# Refining a minibinder against a GIY-YIG domain protein

The target is a GIY-YIG domain-containing protein from Actinomycetes, and the sequence used may represent just one of its domains. The binding site spans target helices and neighbouring strands and loops, which a 67-residue minibinder meets with two helices of its own.

Target sequence: MPGRRYLLTSWLVRAMIPEHTIGTYTLWAPDAPIYIGRSDTCLRRRLIEHTATWAPDTRFTFDVSRTAQDAFAMECSLFHALGDSTSNVEHPPRASRSDPACPFCRSTVTAILDNRLTQGMNQ

Starting binder: SSIEEDVEEIREMNREVLRIARKVLRMIAEGAPKSEIRKALSYLKEKEEELKAFLAKVREKLRRRRQ

This is the structural model for those sequences.
Amino acid sequence: MPGRRYLLTSWLVRAMIPEHTIGTYTLWAPDAPIYIGRSDTCLRRRLIEHTATWAPDTRFTFDVSRTAQDAFAMECSLFHALGDSTSNVEHPPRASRSDPACPFCRSTVTAILDNRLTQGMNQ
Amino acid sequence: SSIEEDVEEIREMNREVLRIARKVLRMIAEGAPKSEIRKALSYLKEKEEELKAFLAKVREKLRRRRQ
Repeated sequence: MPGRRYLLTSWLVRAMIPEHTIGTYTLWAPDAPIYIGRSDTCLRRRLIEHTATWAPDTRFTFDVSRTAQDAFAMECSLFHALGDSTSNVEHPPRASRSDPACPFCRSTVTAILDNRLTQGMNQ
Repeated sequence: SSIEEDVEEIREMNREVLRIARKVLRMIAEGAPKSEIRKALSYLKEKEEELKAFLAKVREKLRRRRQ
């Protein structure tokens, strides 16, 4: 089930996450979240790479997304809630410079929709 | 609630905001009436504000733990 903390091992990552899946993840020490990330191409590969980096008792939770833009928005939400408590140094980068920016720094997703609707409806 | 539960709530709330945003974009693309688009956009803004408030609440909970 998404949301359950699984031990960060290659076996469990392969069992839980299909190949070529876009999504986000949180890494957990026993008492706290320690890292937030996403993959725009293969969540399985990204989490397997992490198995070599973190302490053996590290766990993960994850979420699957339909698009890289959705994964970016989810990663931004997690970062704005948890980022002061994790080892993340920088705000998540957009998948592409043409994609909407983080909705929580400047409300960009809603602002873009508002601009399109305002221009279309007020004209 | 535990931080783990809060993270799951963040994911659920974020999915809902994204679902509504996609609905609004679809309504625009299909030429829905402006009044319907405005209602959907207002609802999207309401849900986005709820998410932002919850993110701030979780952030503050974690800050208090560090004291």

All structures and binding changes here come from computer predictions, and none is measured. Each trial modifies the incumbent, the best design up to that point.

## Contacts along both binder helices

What does E8T do, given that the binder's E8 rests against target G3? It is predicted to diminish binding. Threonine only grazes G3, and although binder R11 gains polar contacts, I10 loses target S77. A short, β-branched side chain may suit this helical position less well.

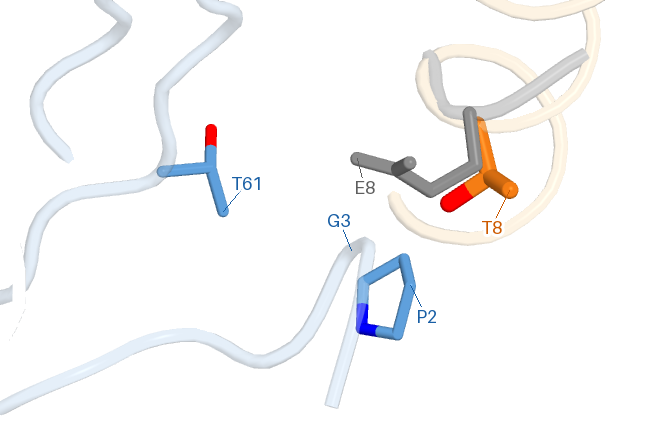
E8T near target P2, G3 and T61, with the old side chain gray, the new one orange and target residues blue. Only one of the repeated predictions is pictured each time, with dashes for its possible hydrogen bonds; the description keeps to bonds found in a majority of the models.

How does K52Y fare, when the lysine lies against target F104 and hydrogen-bonds to S107? Predicted binding diminishes sharply. No reliable bound arrangement emerges, so the cause is uncertain, but a rigid ring may not fit where a flexible chain does.

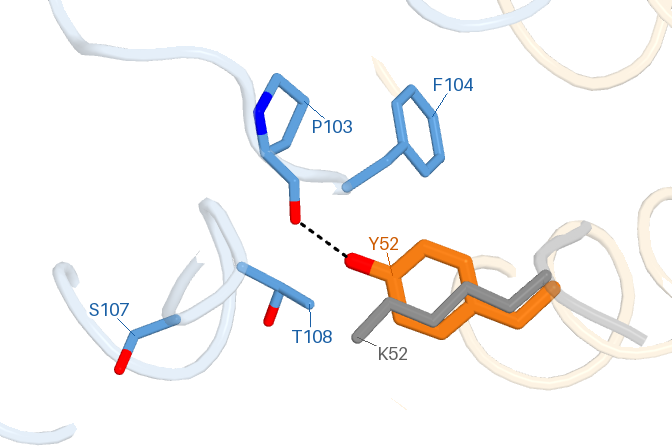
K52Y with target P103, F104, S107 and T108.

What about L51E with R59I? Binder L51 touches target F104, while R59 touches A81 and forms a salt bridge with D84. The pair is predicted to diminish binding greatly, and the binder cannot be placed with confidence. Putting charge beside an aromatic ring or removing the salt bridge could each be costly.

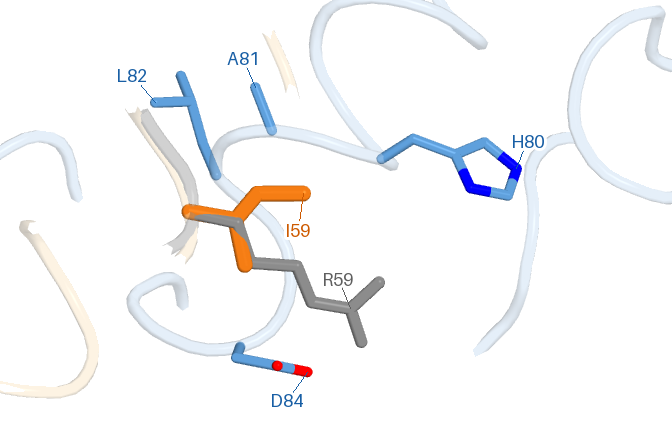
R59I, overlaid on the earlier design's pose, with target H80, A81, L82 and D84.

What follows from L18H, K45S and L55I together? Binder L18 meets target D70, K45 brushes T110, and L55 sits against S77, A81 and F104. Modelled binding diminishes steeply, without a trustworthy pose. Disturbing either leucine's fit is a plausible cause, though the three effects cannot be separated.

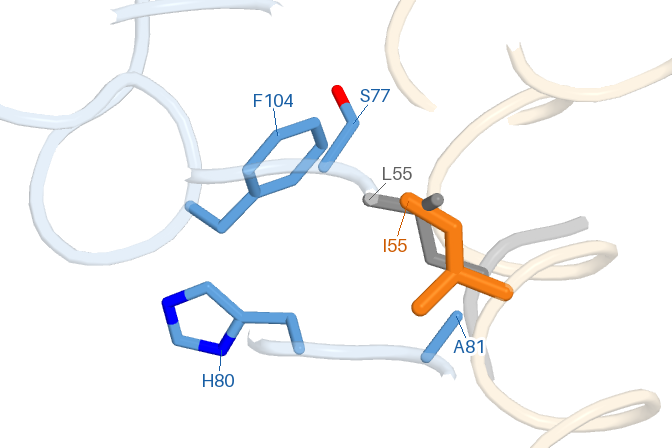
L55I with target S77, H80, A81 and F104.

What happens with E4D and L41M? Binder E4 lies against target R5 and W28, forming a salt bridge with R5, and L41 touches L117. The computed result is greatly diminished binding. Aspartate keeps the salt bridge but loses W28, while methionine finds no lasting partner. Lost nonpolar contact at either end may be responsible.

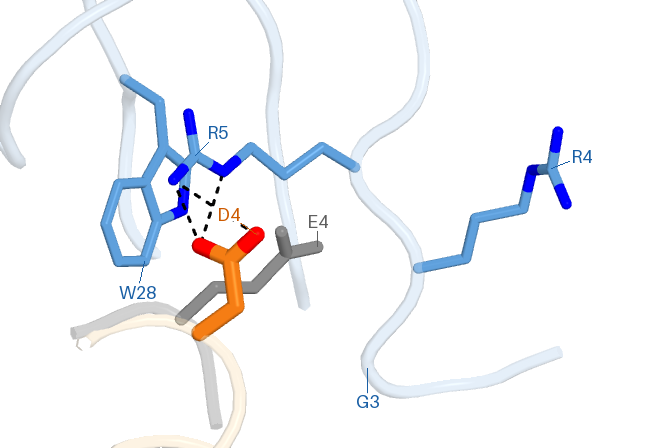
E4D with target G3, R4, R5 and W28.

And E4D combined with L62F and R65V? Besides E4's contacts with target R5 and W28, this alters L62, which touches target L82, and R65, which has no regular partner. The trio is predicted to diminish binding severely, and its placement is uncertain. E4D is shared with the previous trial, which raises suspicion without isolating it.

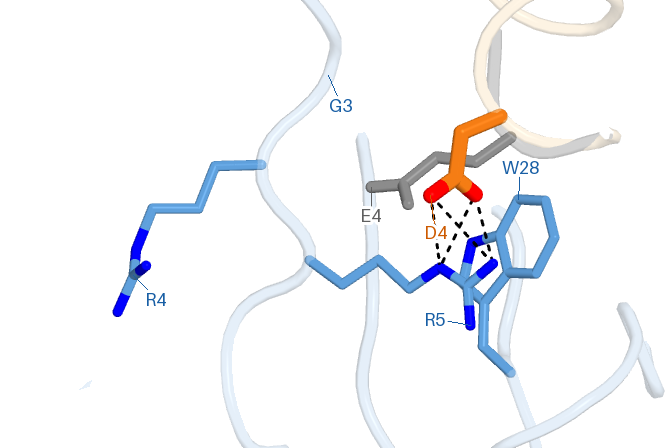
E4D, from the three-replacement variant, beside target G3, R4, R5 and W28.

## Binder positions 11 and 62

What does R11Q change? The arginine hydrogen-bonds to target T26 and T61 and lies against T61, F62, D63 and M74. The replacement is predicted to boost binding, and this design becomes the incumbent. Glutamine retains just D63 and M74, while binder I37 picks up target M121. Despite the lost hydrogen bonds, a smaller, neutral chain may be easier to bury here.

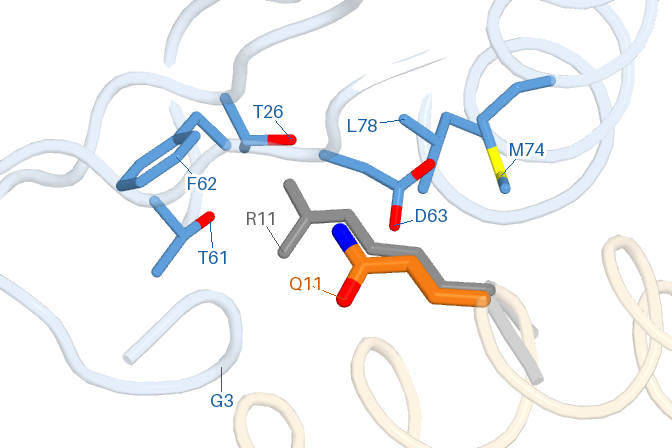
R11Q with target G3, T26, T61, F62, D63, M74 and L78.

How does L62Q affect the design, given the leucine's contact with target L82? Predicted binding is essentially unchanged, and the incumbent stays. Glutamine merely skims L82 and S85; binder V7 loses L82 while I10 gains L78. This edge position appears to tolerate a polar residue.

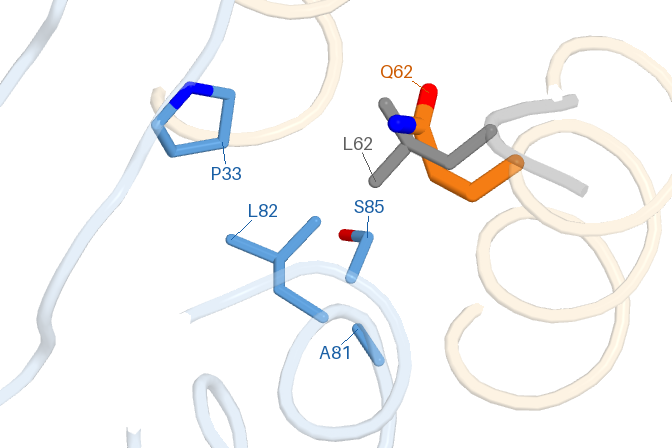
L62Q with target P33, A81, L82 and S85.

What of Q11F, replacing the glutamine that touches target D63 and M74? It is predicted to diminish binding substantially. Phenylalanine adds F62 and L78, but binder I3, R22 and I37 lose contacts with target P33, R66 and M121, respectively. The bulky ring may unsettle the wider fit, so extra local contact is no guarantee of benefit.

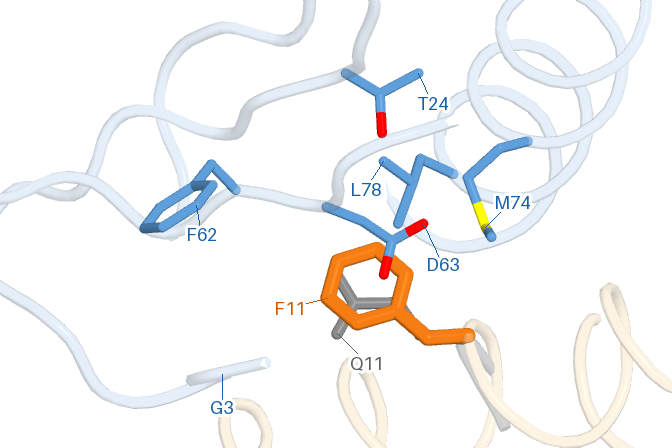
Q11F with target G3, T24, F62, D63, M74 and L78.

How do Q11I and L62R fare together, where Q11 meets target D63 and M74 and L62 meets L82? Binding is expected to diminish. Isoleucine keeps glutamine's partners, while arginine trades L82 for P33 and a hydrogen bond to S85. Branching at 11 or charge at 62 might be unfavorable, but the contacts do not settle it.

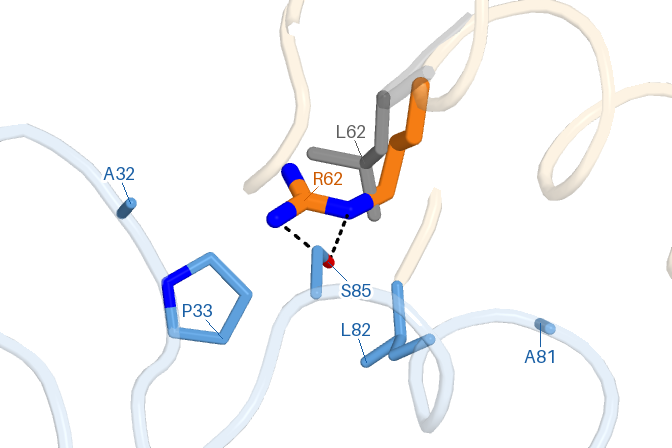
L62R with target A32, P33, A81, L82 and S85.

## The length of the binder's first helix

What comes of E4P with L25S? Binder E4 has its salt bridge to target R5 and its contact with W28, whereas L25 has no steady partner. Together they are predicted to boost binding, and both are carried forward. Proline lies against G3, R5 and W28; serine makes no consistent contact, and binder I37 and L41 lose target M121 and L117. Proline often suits a helix's first turn and may fit W28 well, although L25S could also contribute.

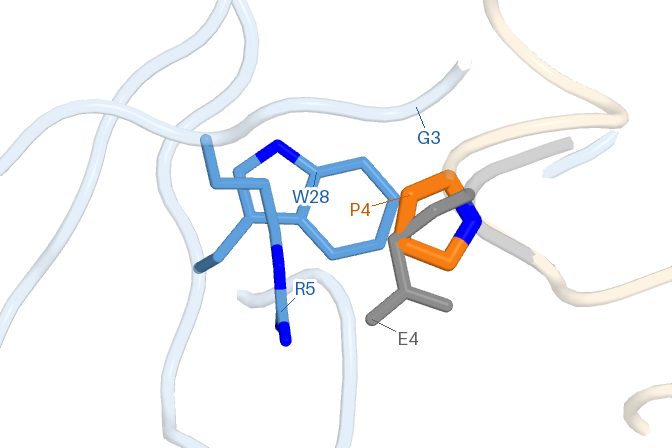
E4P with target G3, R5 and W28.

What does R15P do, when the arginine forms a salt bridge with target D63? It leaves predicted binding about level and is not kept. Proline touches M74, and binder I10, L18 and E48 gain target L78, A73 and T108. These gains may offset the lost bridge and the strain proline usually brings mid-helix.

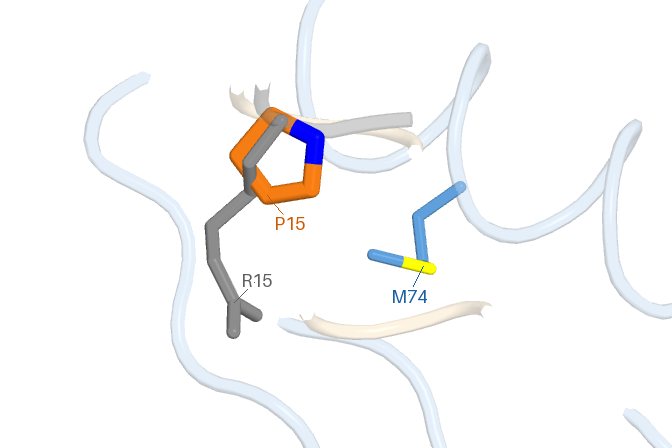
R15P beside target M74, with the old binder overlaid on the new pose.

How about E5F with L18H, where binder E5 grazes target P2 and G3 and L18 rests on D70? The prediction is heavily diminished binding, with no dependable pose. Both variants containing L18H behave this way, suggesting that leucine matters here, although neither tests it alone.

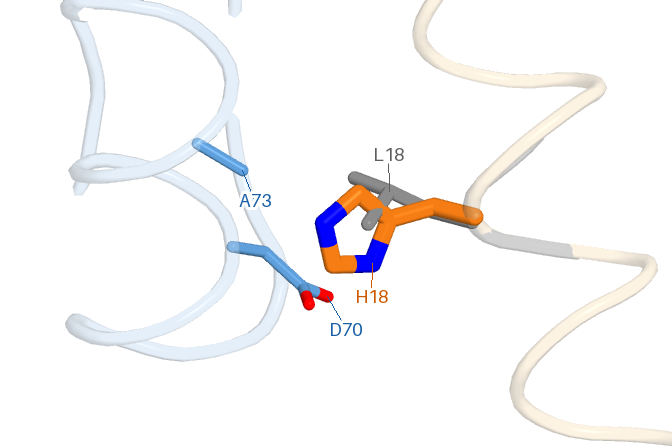
L18H, overlaid on the earlier design's pose, with target D70 and A73.

What results from E5Q, Q11M and A29D? Binder E5 skims target P2 and G3, Q11 touches D63 and M74, and A29 has no stable contact. The set is predicted to boost binding and gives the new incumbent. Q5 has no steady partner, M11 lies against target M74, and D29 forms a salt bridge with target R116. Binder S25 now hydrogen-bonds to R116 too, and I28 meets L113. The polar pairing and the flexible, nonpolar methionine are both plausible contributors.

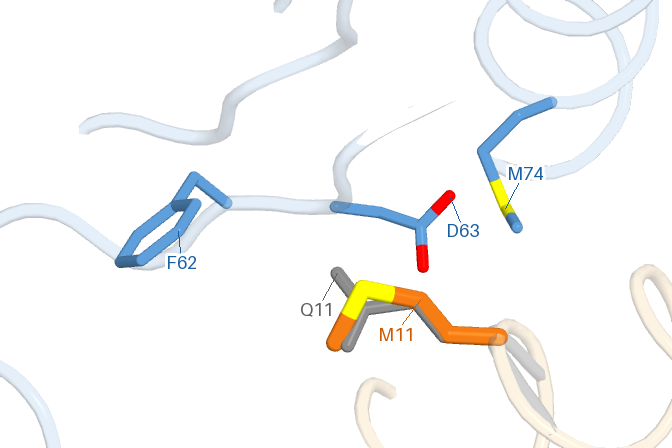
Q11M with target F62, D63 and M74, the old binder overlaid on the new pose.

## The second helix and the target's C-terminal region

What does L41W do, now that the leucine sits against target L113 and D114? It is predicted to diminish binding. The binder shifts, tryptophan holds no steady contact, binder V24 and I28 lose L113, and I37 loses L117. The large ring probably cannot fit without displacing its neighbours.

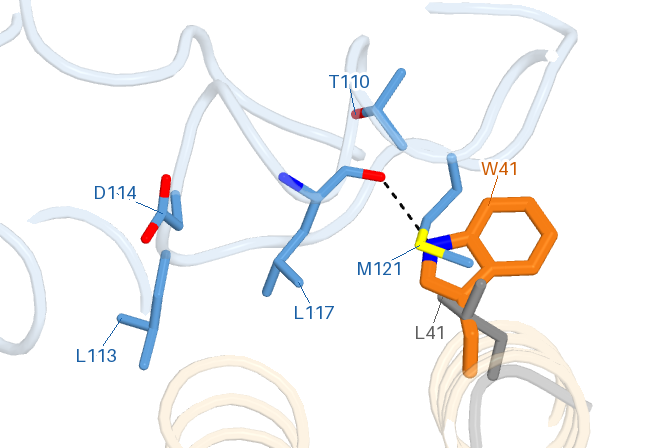
L41W with target T110, L113, D114, L117 and M121.

What about Q5E with L41M, where binder Q5 has no regular partner and L41 touches target L113 and D114? Computed binding hardly moves, so the incumbent remains. Glutamate brushes P2 and G3, and methionine keeps leucine's partners while adding T110. Methionine seems acceptable in this setting, which hints that E4D drove the earlier loss, though the surrounding design has since changed.

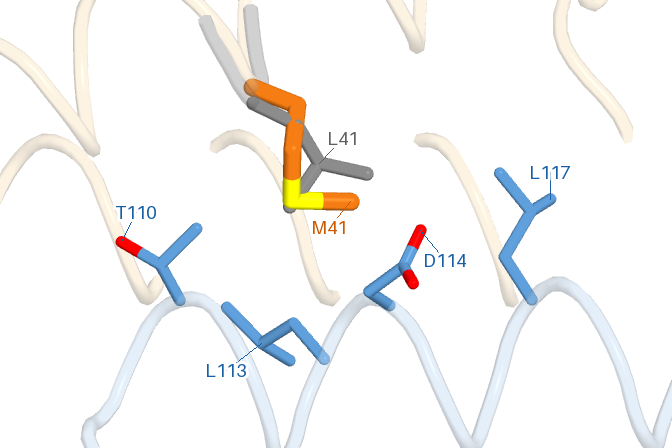
L41M with target T110, L113, D114 and L117.

How do K45Y, E48N and R66Y fare? Binder K45 touches target T110. E48 lies against T108 and V109, hydrogen-bonding to the backbone of V109 and T110 and to T110's side chain. Binder R66 hydrogen-bonds to target S85. The combination is predicted to diminish binding. Y45 meets V109, N48 meets I112 without those hydrogen bonds, Y66 only grazes S85, and binder S25 loses R116. Losing glutamate's hold on the backbone is a likely cost, though it is not isolated.

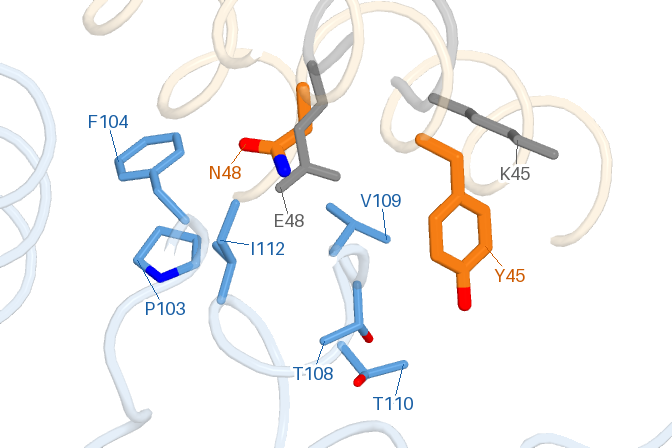
E48N and K45Y with target P103, F104, T108, V109, T110 and I112.

## The whole interface

The best design carries E4P, E5Q, R11M, L25S and A29D. It is predicted to bind far better than the starting design, and its interface is modelled with confidence.

Final binder: SSIPQDVEEIMEMNREVLRIARKVSRMIDEGAPKSEIRKALSYLKEKEEELKAFLAKVREKLRRRRQ

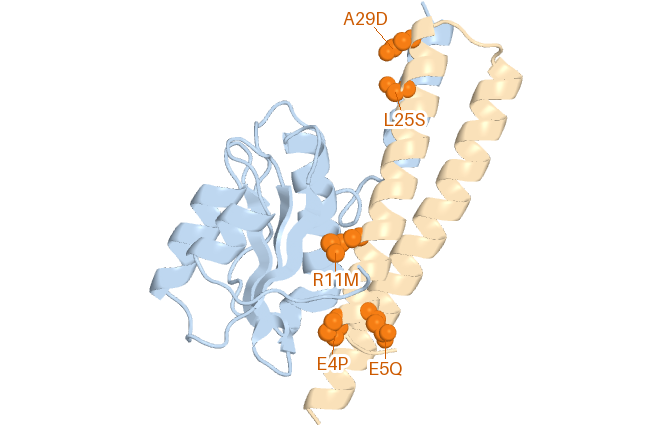
The final complex, with the target pale blue, the binder pale orange and side chains that differ from the start as orange spheres.

What does this target want from a binder? The predictions favor nonpolar side chains at binder positions 3, 4, 7 and 10, covering target W28, P33, L78 and L82, with proline suiting position 4. Position 11, against target M74, does best with an uncharged, unbranched chain such as glutamine or methionine. The favored design keeps leucines at 18, 51 and 55 and lysine at 52, the last three meeting target F104. Near target L113 and L117, it uses moderately sized aliphatic residues at 24, 28, 37 and 41.

Its polar anchors are binder S25 and D29 with target R116, E48 with the V109–T110 backbone, R22 with D70, and R59 with D84, though none is tested alone. Positions 15 and 62 allow some latitude. The predictions argue against aromatic rings at 11, 41 and 52 and threonine at 8, and more tentatively against aspartate at 4, histidine at 18 and asparagine at 48.